# Fitting a minibinder to a PEP-CTERM domain protein

A loop phenylalanine stood out on this target, its ring met by both aromatic and charged side chains from the binder. The target was a PEP-CTERM protein-sorting domain-containing protein from Burkholderiales, and the 68-residue minibinder faced it with two helices.

Target sequence: MNRFLGAVALAAAMCSGGAAHAGLITFDNPGVIDIDNNTGIATYGEAGFVISGPATSFLPLDGAMVGGFDTTPFMLSLLGGGGFGLQSLDVAAYDLGFGPGTLALVGLLGGTQVASLSVDLANPGSVVFDSSWANLTSVSFSASGGFALDNISSVPEPGSFALAGAGLLLIGVARRRRR

Starting binder: SDEIREKIKRLFKFYLFLKDAKAKLPEGSPQAEYLQKIINVVEKDLNELKKEVGEEEFEKIVEEVKSQ

Predicted complex (target, then binder):
């Protein structure tokens, strides 16, 4: 009973958020971090998003997320899944002694690459994403040089929250009735 | 291999970065405790790499990083 009511409430909230606010990840109080000691995988949550990957690939600090020490990718996605778009983010660079390097971003929709770009860390700055980044389920980041990320601005995919919420609501009602 | 040597160099630089960052924080703060958890992961990973390349090679790599 409680899980059914919780699922309905979550679905209703997702439908209500269909005219959704822009998400902004600022790292201005990075208190929601979990590290699995067996795997070394970290997760960080902010503004309804999750950043996940090796704890050595990304490090949320107060005011920014830094990385470049481990080239293994890390991922950005919505908490609970679903679609979103990237709008902009800010990139700074640090000299780690490996040369300037790049920060590569890959936009994924259901595991399929739909967008990519590389930031030359010799010439960092703000990135503004075009429409190829408007409908993603995740973003993969990987770096060959030292970087800091801040002000990751994203928007919910138009209409996808309403469709996902309606689908979850219908599934929850159908399961209840068949019991 | 050259890939493993670079991994050790990067990870040891991260270790030094973490130690320095933690030292600037109030002892016992939530942020310092978080950094210590990552330091523990890095130490574990460095020890596994040390077993893979051998102690002599590992120390040569680490000394190269320290001299930069």
């Amino acid at each position: 009973m409680n899980r059914f009511l919780g699922a309905v409430a979550l679905a209703a909230a997702m439908c209500s958020g269909g005219a959704a606010h822009a998400g902004l990840i600022t790292f201005d109080n990075p208190g929601v971090i979990d590290i699995d000691n067996n795997t070394g995988i970290a997760t960080y949550g902010e503004a309804g998003f999750v950043i996940s990957g090796p704890a050595t690939s990304f490090l949320p600090l107060d005011g920014a997320m830094v990385g470049g020490f481990d080239t293994t990718p890390f991922m950005l996605s919505l908490l609970g899944g679903g679609g979103f778009g990237l709008q902009s983010l800010d990139v700074a660079a640090y000299d780690l002694g490996f040369g300037p390097g790049t920060l590569a971003l890959v936009g994924l929709l259901g595991g399929t690459q739909v967008a990519s770009l590389s930031v030359d860390l010799a010439n960092p700055g703000s990135v503004v994403f075009d429409s190829s980044w408007a409908n993603l389920t995740s973003v993969s980041f990987s770096a060959s040089g030292g970087f800091a990320l801040d002000n990751i601005s994203s928007v919910p995919e138009p209409g996808s929250f309403a469709l996902a919420g309606a689908g979850l609501l219908l599934i929850g009602v159908a399961r209840r009735r068949r019991r | 291999s050259d890939e493993i040597r670079e991994k050790i160099k990067r990870l040891f630089k991260f270790y030094l970065f973490l130690k320095d960052a933690k030292a600037k924080l109030p002892e016992g703060s939530p942020q310092a405790e978080y950094l210590q958890k990552i330091i523990n992961v890095v130490e574990k990973d460095l020890n596994e790499l040390k077993k893979e390349v051998g102690e002599e090679e590992f120390e040569k790599i680490v000394e190269e990083v320290k001299s930069q």

All structures and effects on binding were computed, not measured. Each candidate was made from the best design so far, the incumbent, and compared with it.

## 1. Isoleucine in place of Leu11, valine in place of Phe17

In the binder's first helix, Leu11 touched the target's Thr56, while Phe17 lay against its Leu59, Leu61, Val66 and Phe69. Applied to the incumbent, the pair was predicted to disfavor binding. No reliable bound arrangement emerged. Valine may have been too small for that hydrophobic patch, but neither substitution was tested alone.

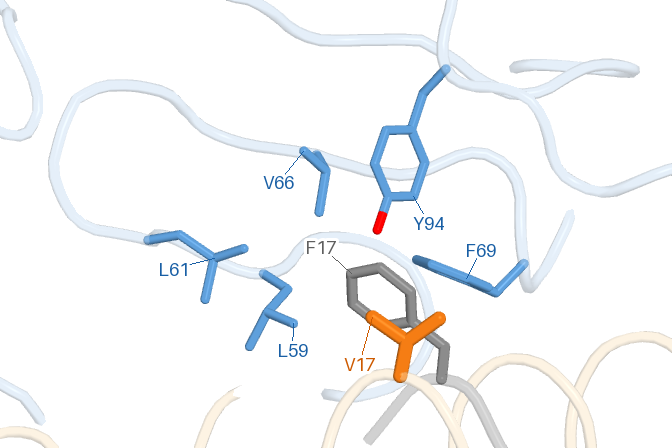
Valine (orange) in place of Phe17 (gray), with the target's Leu59, Leu61, Val66 and Phe69 (blue). Here and below, any dashes link polar atoms that lie close in one sampled model; some don't hold up in repeat predictions, and the text doesn't count them.

## 2. Glutamine in place of Tyr34

Tyr34, in the binder's second helix, rested on the target's Ile33, Ile35 and Leu59. Glutamine left the predicted interaction about the same and was not kept. It touched only Ile33, suggesting that the ring's broader coverage was dispensable.

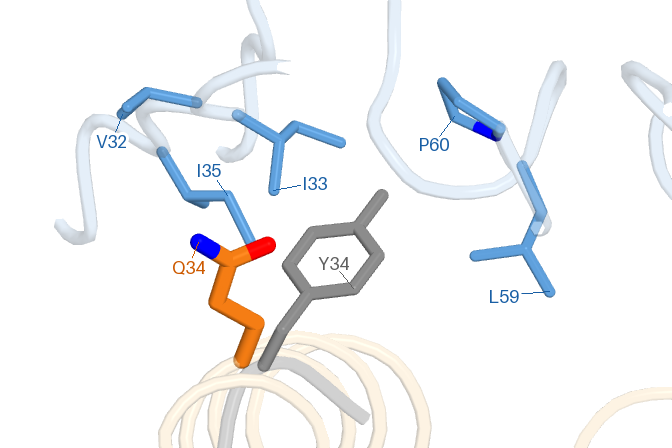
Glutamine in place of Tyr34, with the target's Ile33, Ile35 and Leu59.

## 3. Tyrosine in place of Phe14

The binder's Phe14 reached from the first helix to the target's Thr56, Leu59 and Phe69. Adding a hydroxyl here had a neutral influence on modelled binding, so the incumbent stayed. Tyrosine gained a hydrogen bond to the target's Ala55 backbone but lost Leu59, perhaps an even trade.

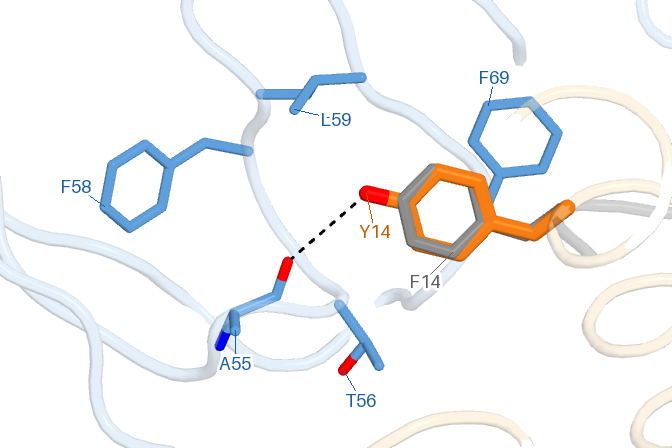
Tyrosine in place of Phe14, with the target's Ala55, Thr56, Leu59 and Phe69.

## 4. Tyrosine in place of Lys13

Next door, Lys13 hydrogen-bonded to the target's Leu96 backbone and leaned on its Phe98. With tyrosine, predicted binding was essentially unaffected, and lysine stayed. The ring lay against both residues, possibly offsetting the lost hydrogen bond and a lost contact between the binder's Leu35 and the target's Leu59.

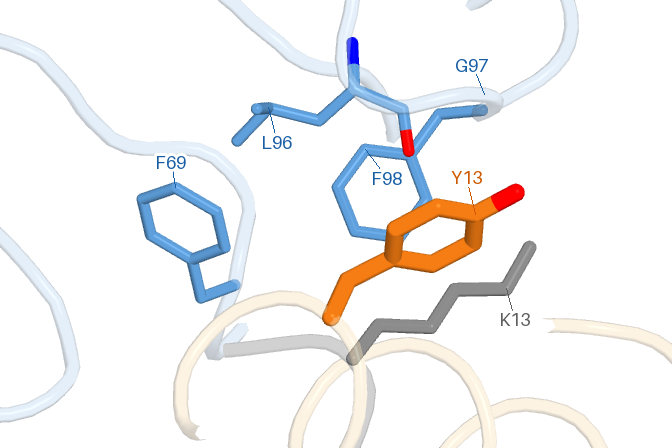
Tyrosine in place of Lys13, with the target's Leu96 and Phe98.

## 5. Arginine in place of Lys44

Lys44, in the second helix, only grazed the target's Asn37 and Asn38. Arginine was computed to favor binding, and this candidate became the incumbent. It hydrogen-bonded to the Asn37 backbone, probably helped by its longer reach and additional donor groups.

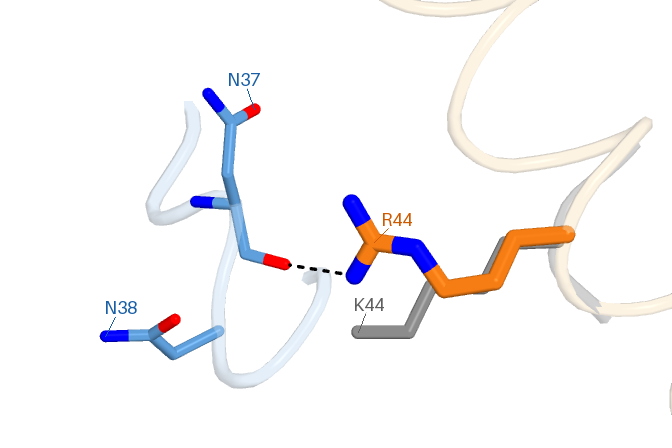
Arginine in place of Lys44, with the target's Asn37 and Asn38.

## 6. Lysine in place of Arg10

From the first helix, Arg10 hydrogen-bonded to the target's backbone at Gly68 and Ser144 and lay against its Phe69 and Phe98. The thing to know about lysine here was that it weakened the predicted interaction. The candidate could not be placed with confidence and was dropped. Positive charge alone was apparently not enough.

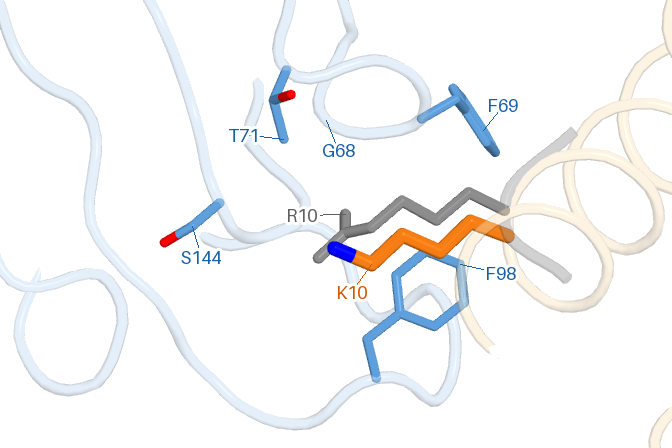
Lysine in place of Arg10, with the target's Gly68, Phe69, Phe98 and Ser144.

## 7. Isoleucine in place of Lys37

The binder's Lys37, in the second helix, just brushed the target's Ile35. Isoleucine at this spot disfavored modelled binding and was discarded. It did settle against Ile35, so the contacts did not explain the result.

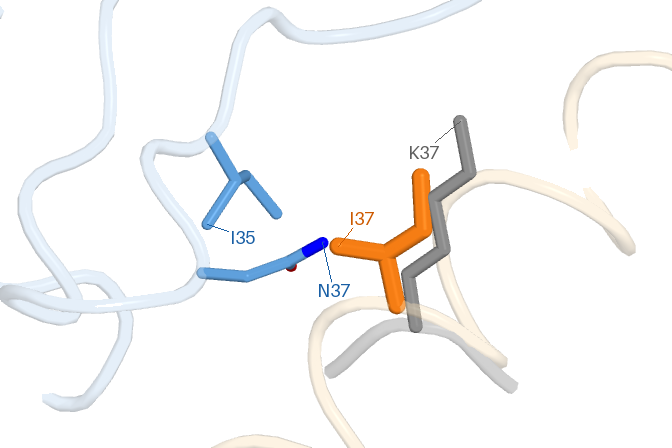
Isoleucine in place of Lys37, with the target's Ile35 and Asn37.

## 8. Aspartate in place of Phe14

The incumbent's Phe14 still covered the target's Thr56, Leu59 and Phe69. With aspartate, the predicted interaction was strongly disfavored, and phenylalanine stayed. No dependable complex emerged, likely because a short, charged side chain suited this largely nonpolar surface poorly.

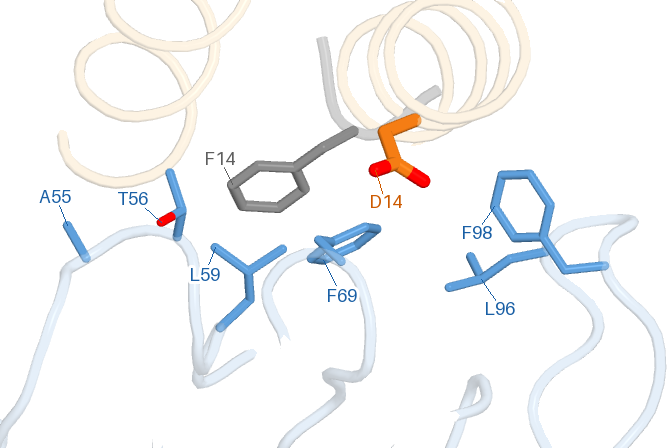
Aspartate in place of Phe14, with the target's Thr56, Leu59 and Phe69.

## 9. Methionine in place of Glu6

Glu6, early in the first helix, hardly reached the target's Phe98. Applied to the incumbent, methionine favored predicted binding and was carried forward with Arg44. It nestled against Phe98, whose ring presumably preferred a flexible, nonpolar neighbor to a carboxylate.

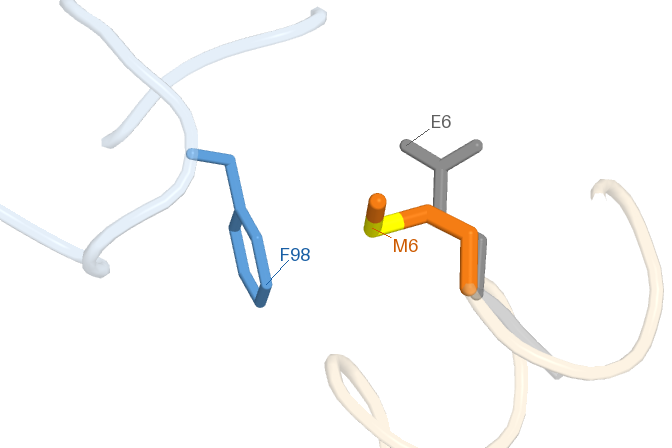
Methionine in place of Glu6, with the target's Phe98.

## 10. Phenylalanine in place of Arg10

The binder's Arg10 combined bonds to the target's Gly68 and Ser144 with packing against its Phe69 and Phe98. Phenylalanine greatly weakened the computed interaction and was rejected. The binder's placement became uncertain, plausibly because this ring could not donate hydrogen bonds.

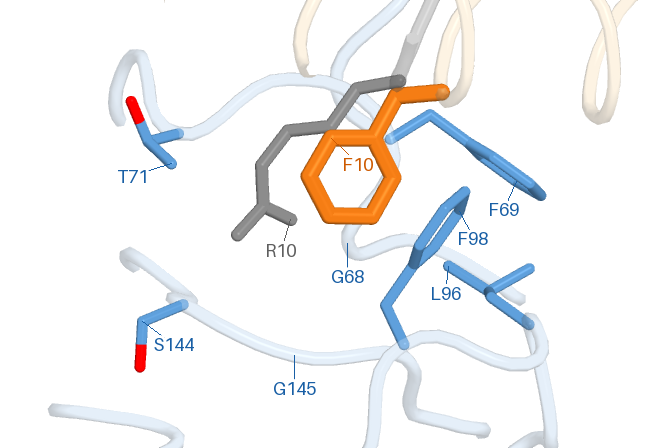
Phenylalanine in place of Arg10, with the target's Gly68, Phe69, Phe98 and Ser144.

## 11. Arginine in place of Phe14

This substitution again removed the ring lying on the target's Thr56, Leu59 and Phe69. Arginine in this part of the interface strongly disfavored predicted binding and was not kept. No convincing bound structure was found. Taken with aspartate, this suggested that the patch preferred an aromatic ring to either charge.

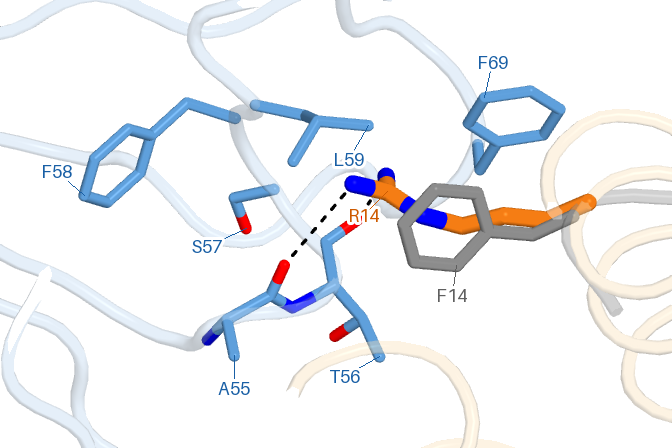
Arginine in place of Phe14, with the target's Thr56, Leu59 and Phe69.

## 12. Tyrosine in place of Phe14, aspartate in place of Tyr34

The binder's Phe14 touched the target's Thr56 and Phe69, Tyr34 touched the target's Ile33 and Ile35, and both met its Leu59. Under the double substitution, the modelled interaction was favored, and both changes joined the incumbent.

Tyr14 kept Thr56 and Phe69 and bonded to the target's Ala55 backbone. Asp34 sat against the target's Val32 and Ile33, hydrogen-bonding to the latter's backbone, while the binder's Lys37 settled onto Ile35. Tyrosine alone had been neutral in an earlier design, hinting that the gain came from aspartate or from the combination.

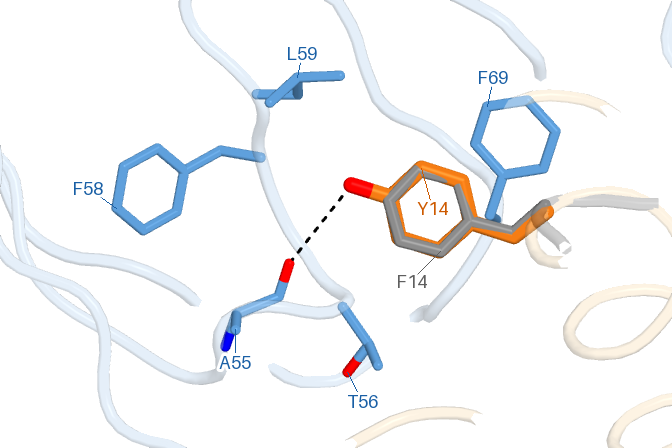
Tyrosine in place of Phe14, with the target's Ala55, Thr56 and Phe69.

## 13. Asparagine in place of Asp34

The newly installed Asp34 touched the target's Val32 and Ile33 and bonded to the Ile33 backbone. Its uncharged counterpart was predicted to disfavor binding, so aspartate stayed. Asparagine kept the hydrogen bond but lost the packing. That loss, or the missing charge, may have been responsible.

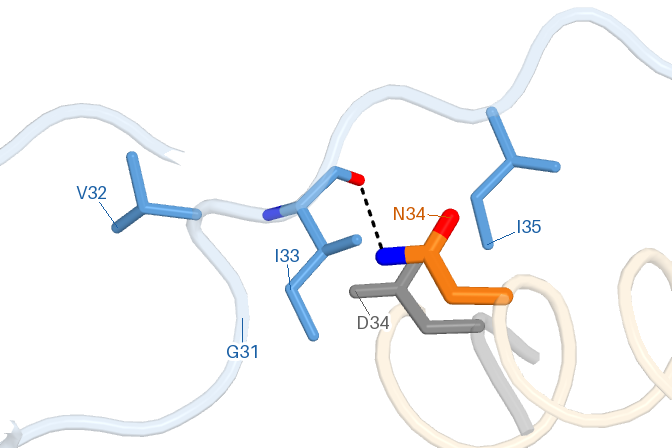
Asparagine in place of Asp34, with the target's Val32 and Ile33.

## 14. Glutamine in place of Arg10

The binder's Arg10 still bridged the target's Gly68 and Ser144 beside its Phe69 and Phe98. Glutamine sharply weakened the predicted interaction and was set aside. Only the Phe98 contact survived, suggesting that a shorter, neutral donor could not stand in for arginine's flat guanidinium group.

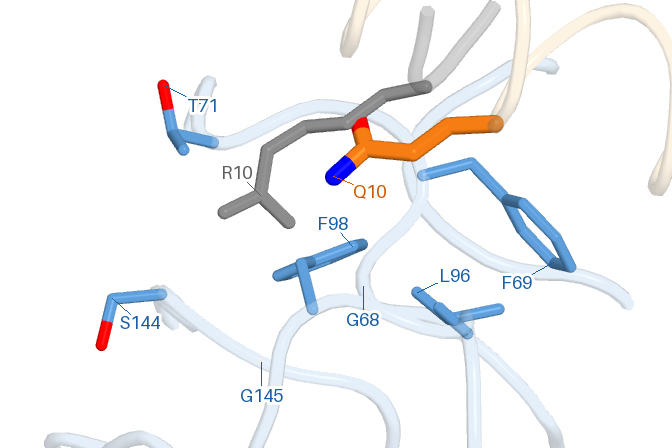
Glutamine in place of Arg10, with the target's Gly68, Phe69, Phe98 and Ser144.

## 15. Threonine in place of Val42

Val42, in the second helix, made only glancing contact with the target's Thr56. Threonine at this fringe of the interface favored computed binding and was kept. The similarly sized, more polar side chain touched Thr56 just as lightly, leaving the gain unexplained by contacts.

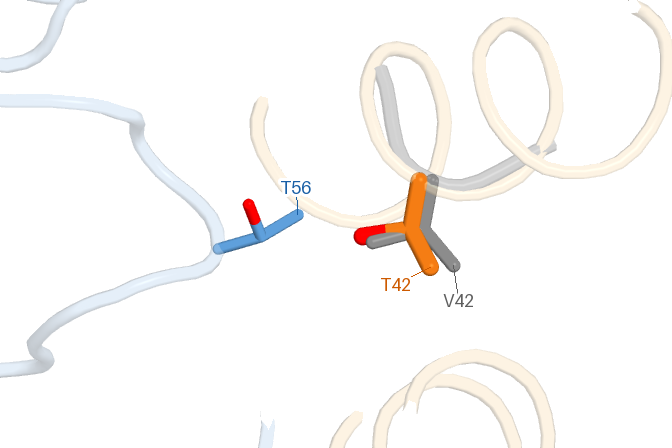
Threonine in place of Val42, with the target's Thr56.

## 16. Methionine in place of Arg10, tyrosine in place of Arg44

Both binder arginines bonded to the target's backbone, Arg10 at Gly68 and Ser144, and Arg44 at Asn37. With both replaced, the predicted interaction was disfavored, and the incumbent stood.

Met10 retained packing against the target's Phe69 and Phe98 without the hydrogen bonds, and Tyr44 found no lasting partner. The binder's Val41 picked up the target's Ala55. The lost bonds probably mattered, though the cost could not be assigned to either substitution.

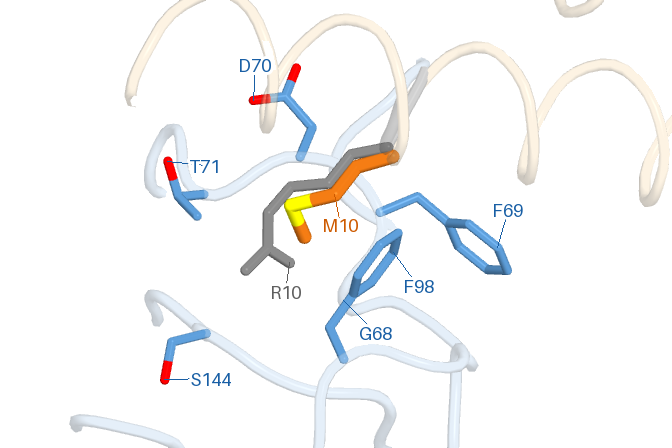
Methionine in place of Arg10, with the target's Gly68, Phe69, Phe98 and Ser144.

## What this target wanted

The best design carried Met6, Tyr14, Asp34, Thr42 and Arg44. Its interface was modelled with confidence, and its predicted binding was far better than the starting binder's.

Final binder: SDEIRMKIKRLFKYYLFLKDAKAKLPEGSPQAEDLQKIINVTERDLNELKKEVGEEEFEKIVEEVKSQ

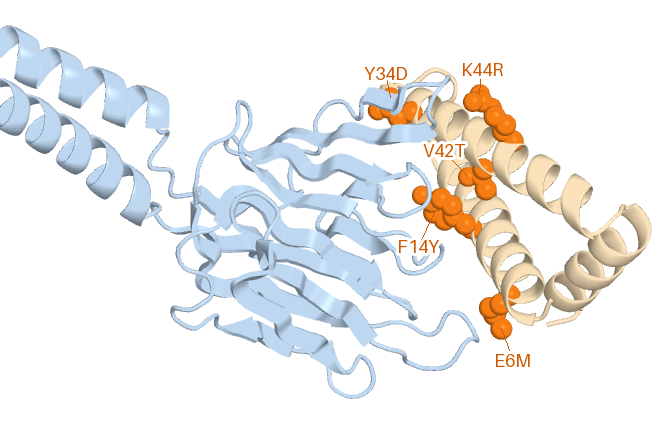
The final complex, with the target pale blue, the binder pale orange and the changed side chains as orange spheres.

On the binder's first helix, the predictions favored arginine at position 10, bonding to the target's loop backbone beside its Phe69 and Phe98. They also favored an aromatic ring at 14, over the target's Thr56 and Phe69, and methionine over glutamate at 6. The binder's Leu11, Lys13 and Phe17 completed this face, though their individual importance was less clear.

On the second helix, they favored arginine at 44, reaching the target's Asn37 backbone, and threonine at 42. Alongside Tyr14, aspartate was preferred to asparagine at 34, although in the final model it retained only its packing against the target's Ile33.

The changes to avoid, by these predictions, were replacing Arg10, even with lysine, putting a charge at 14, placing isoleucine at 37, and combining isoleucine at 11 with valine at 17.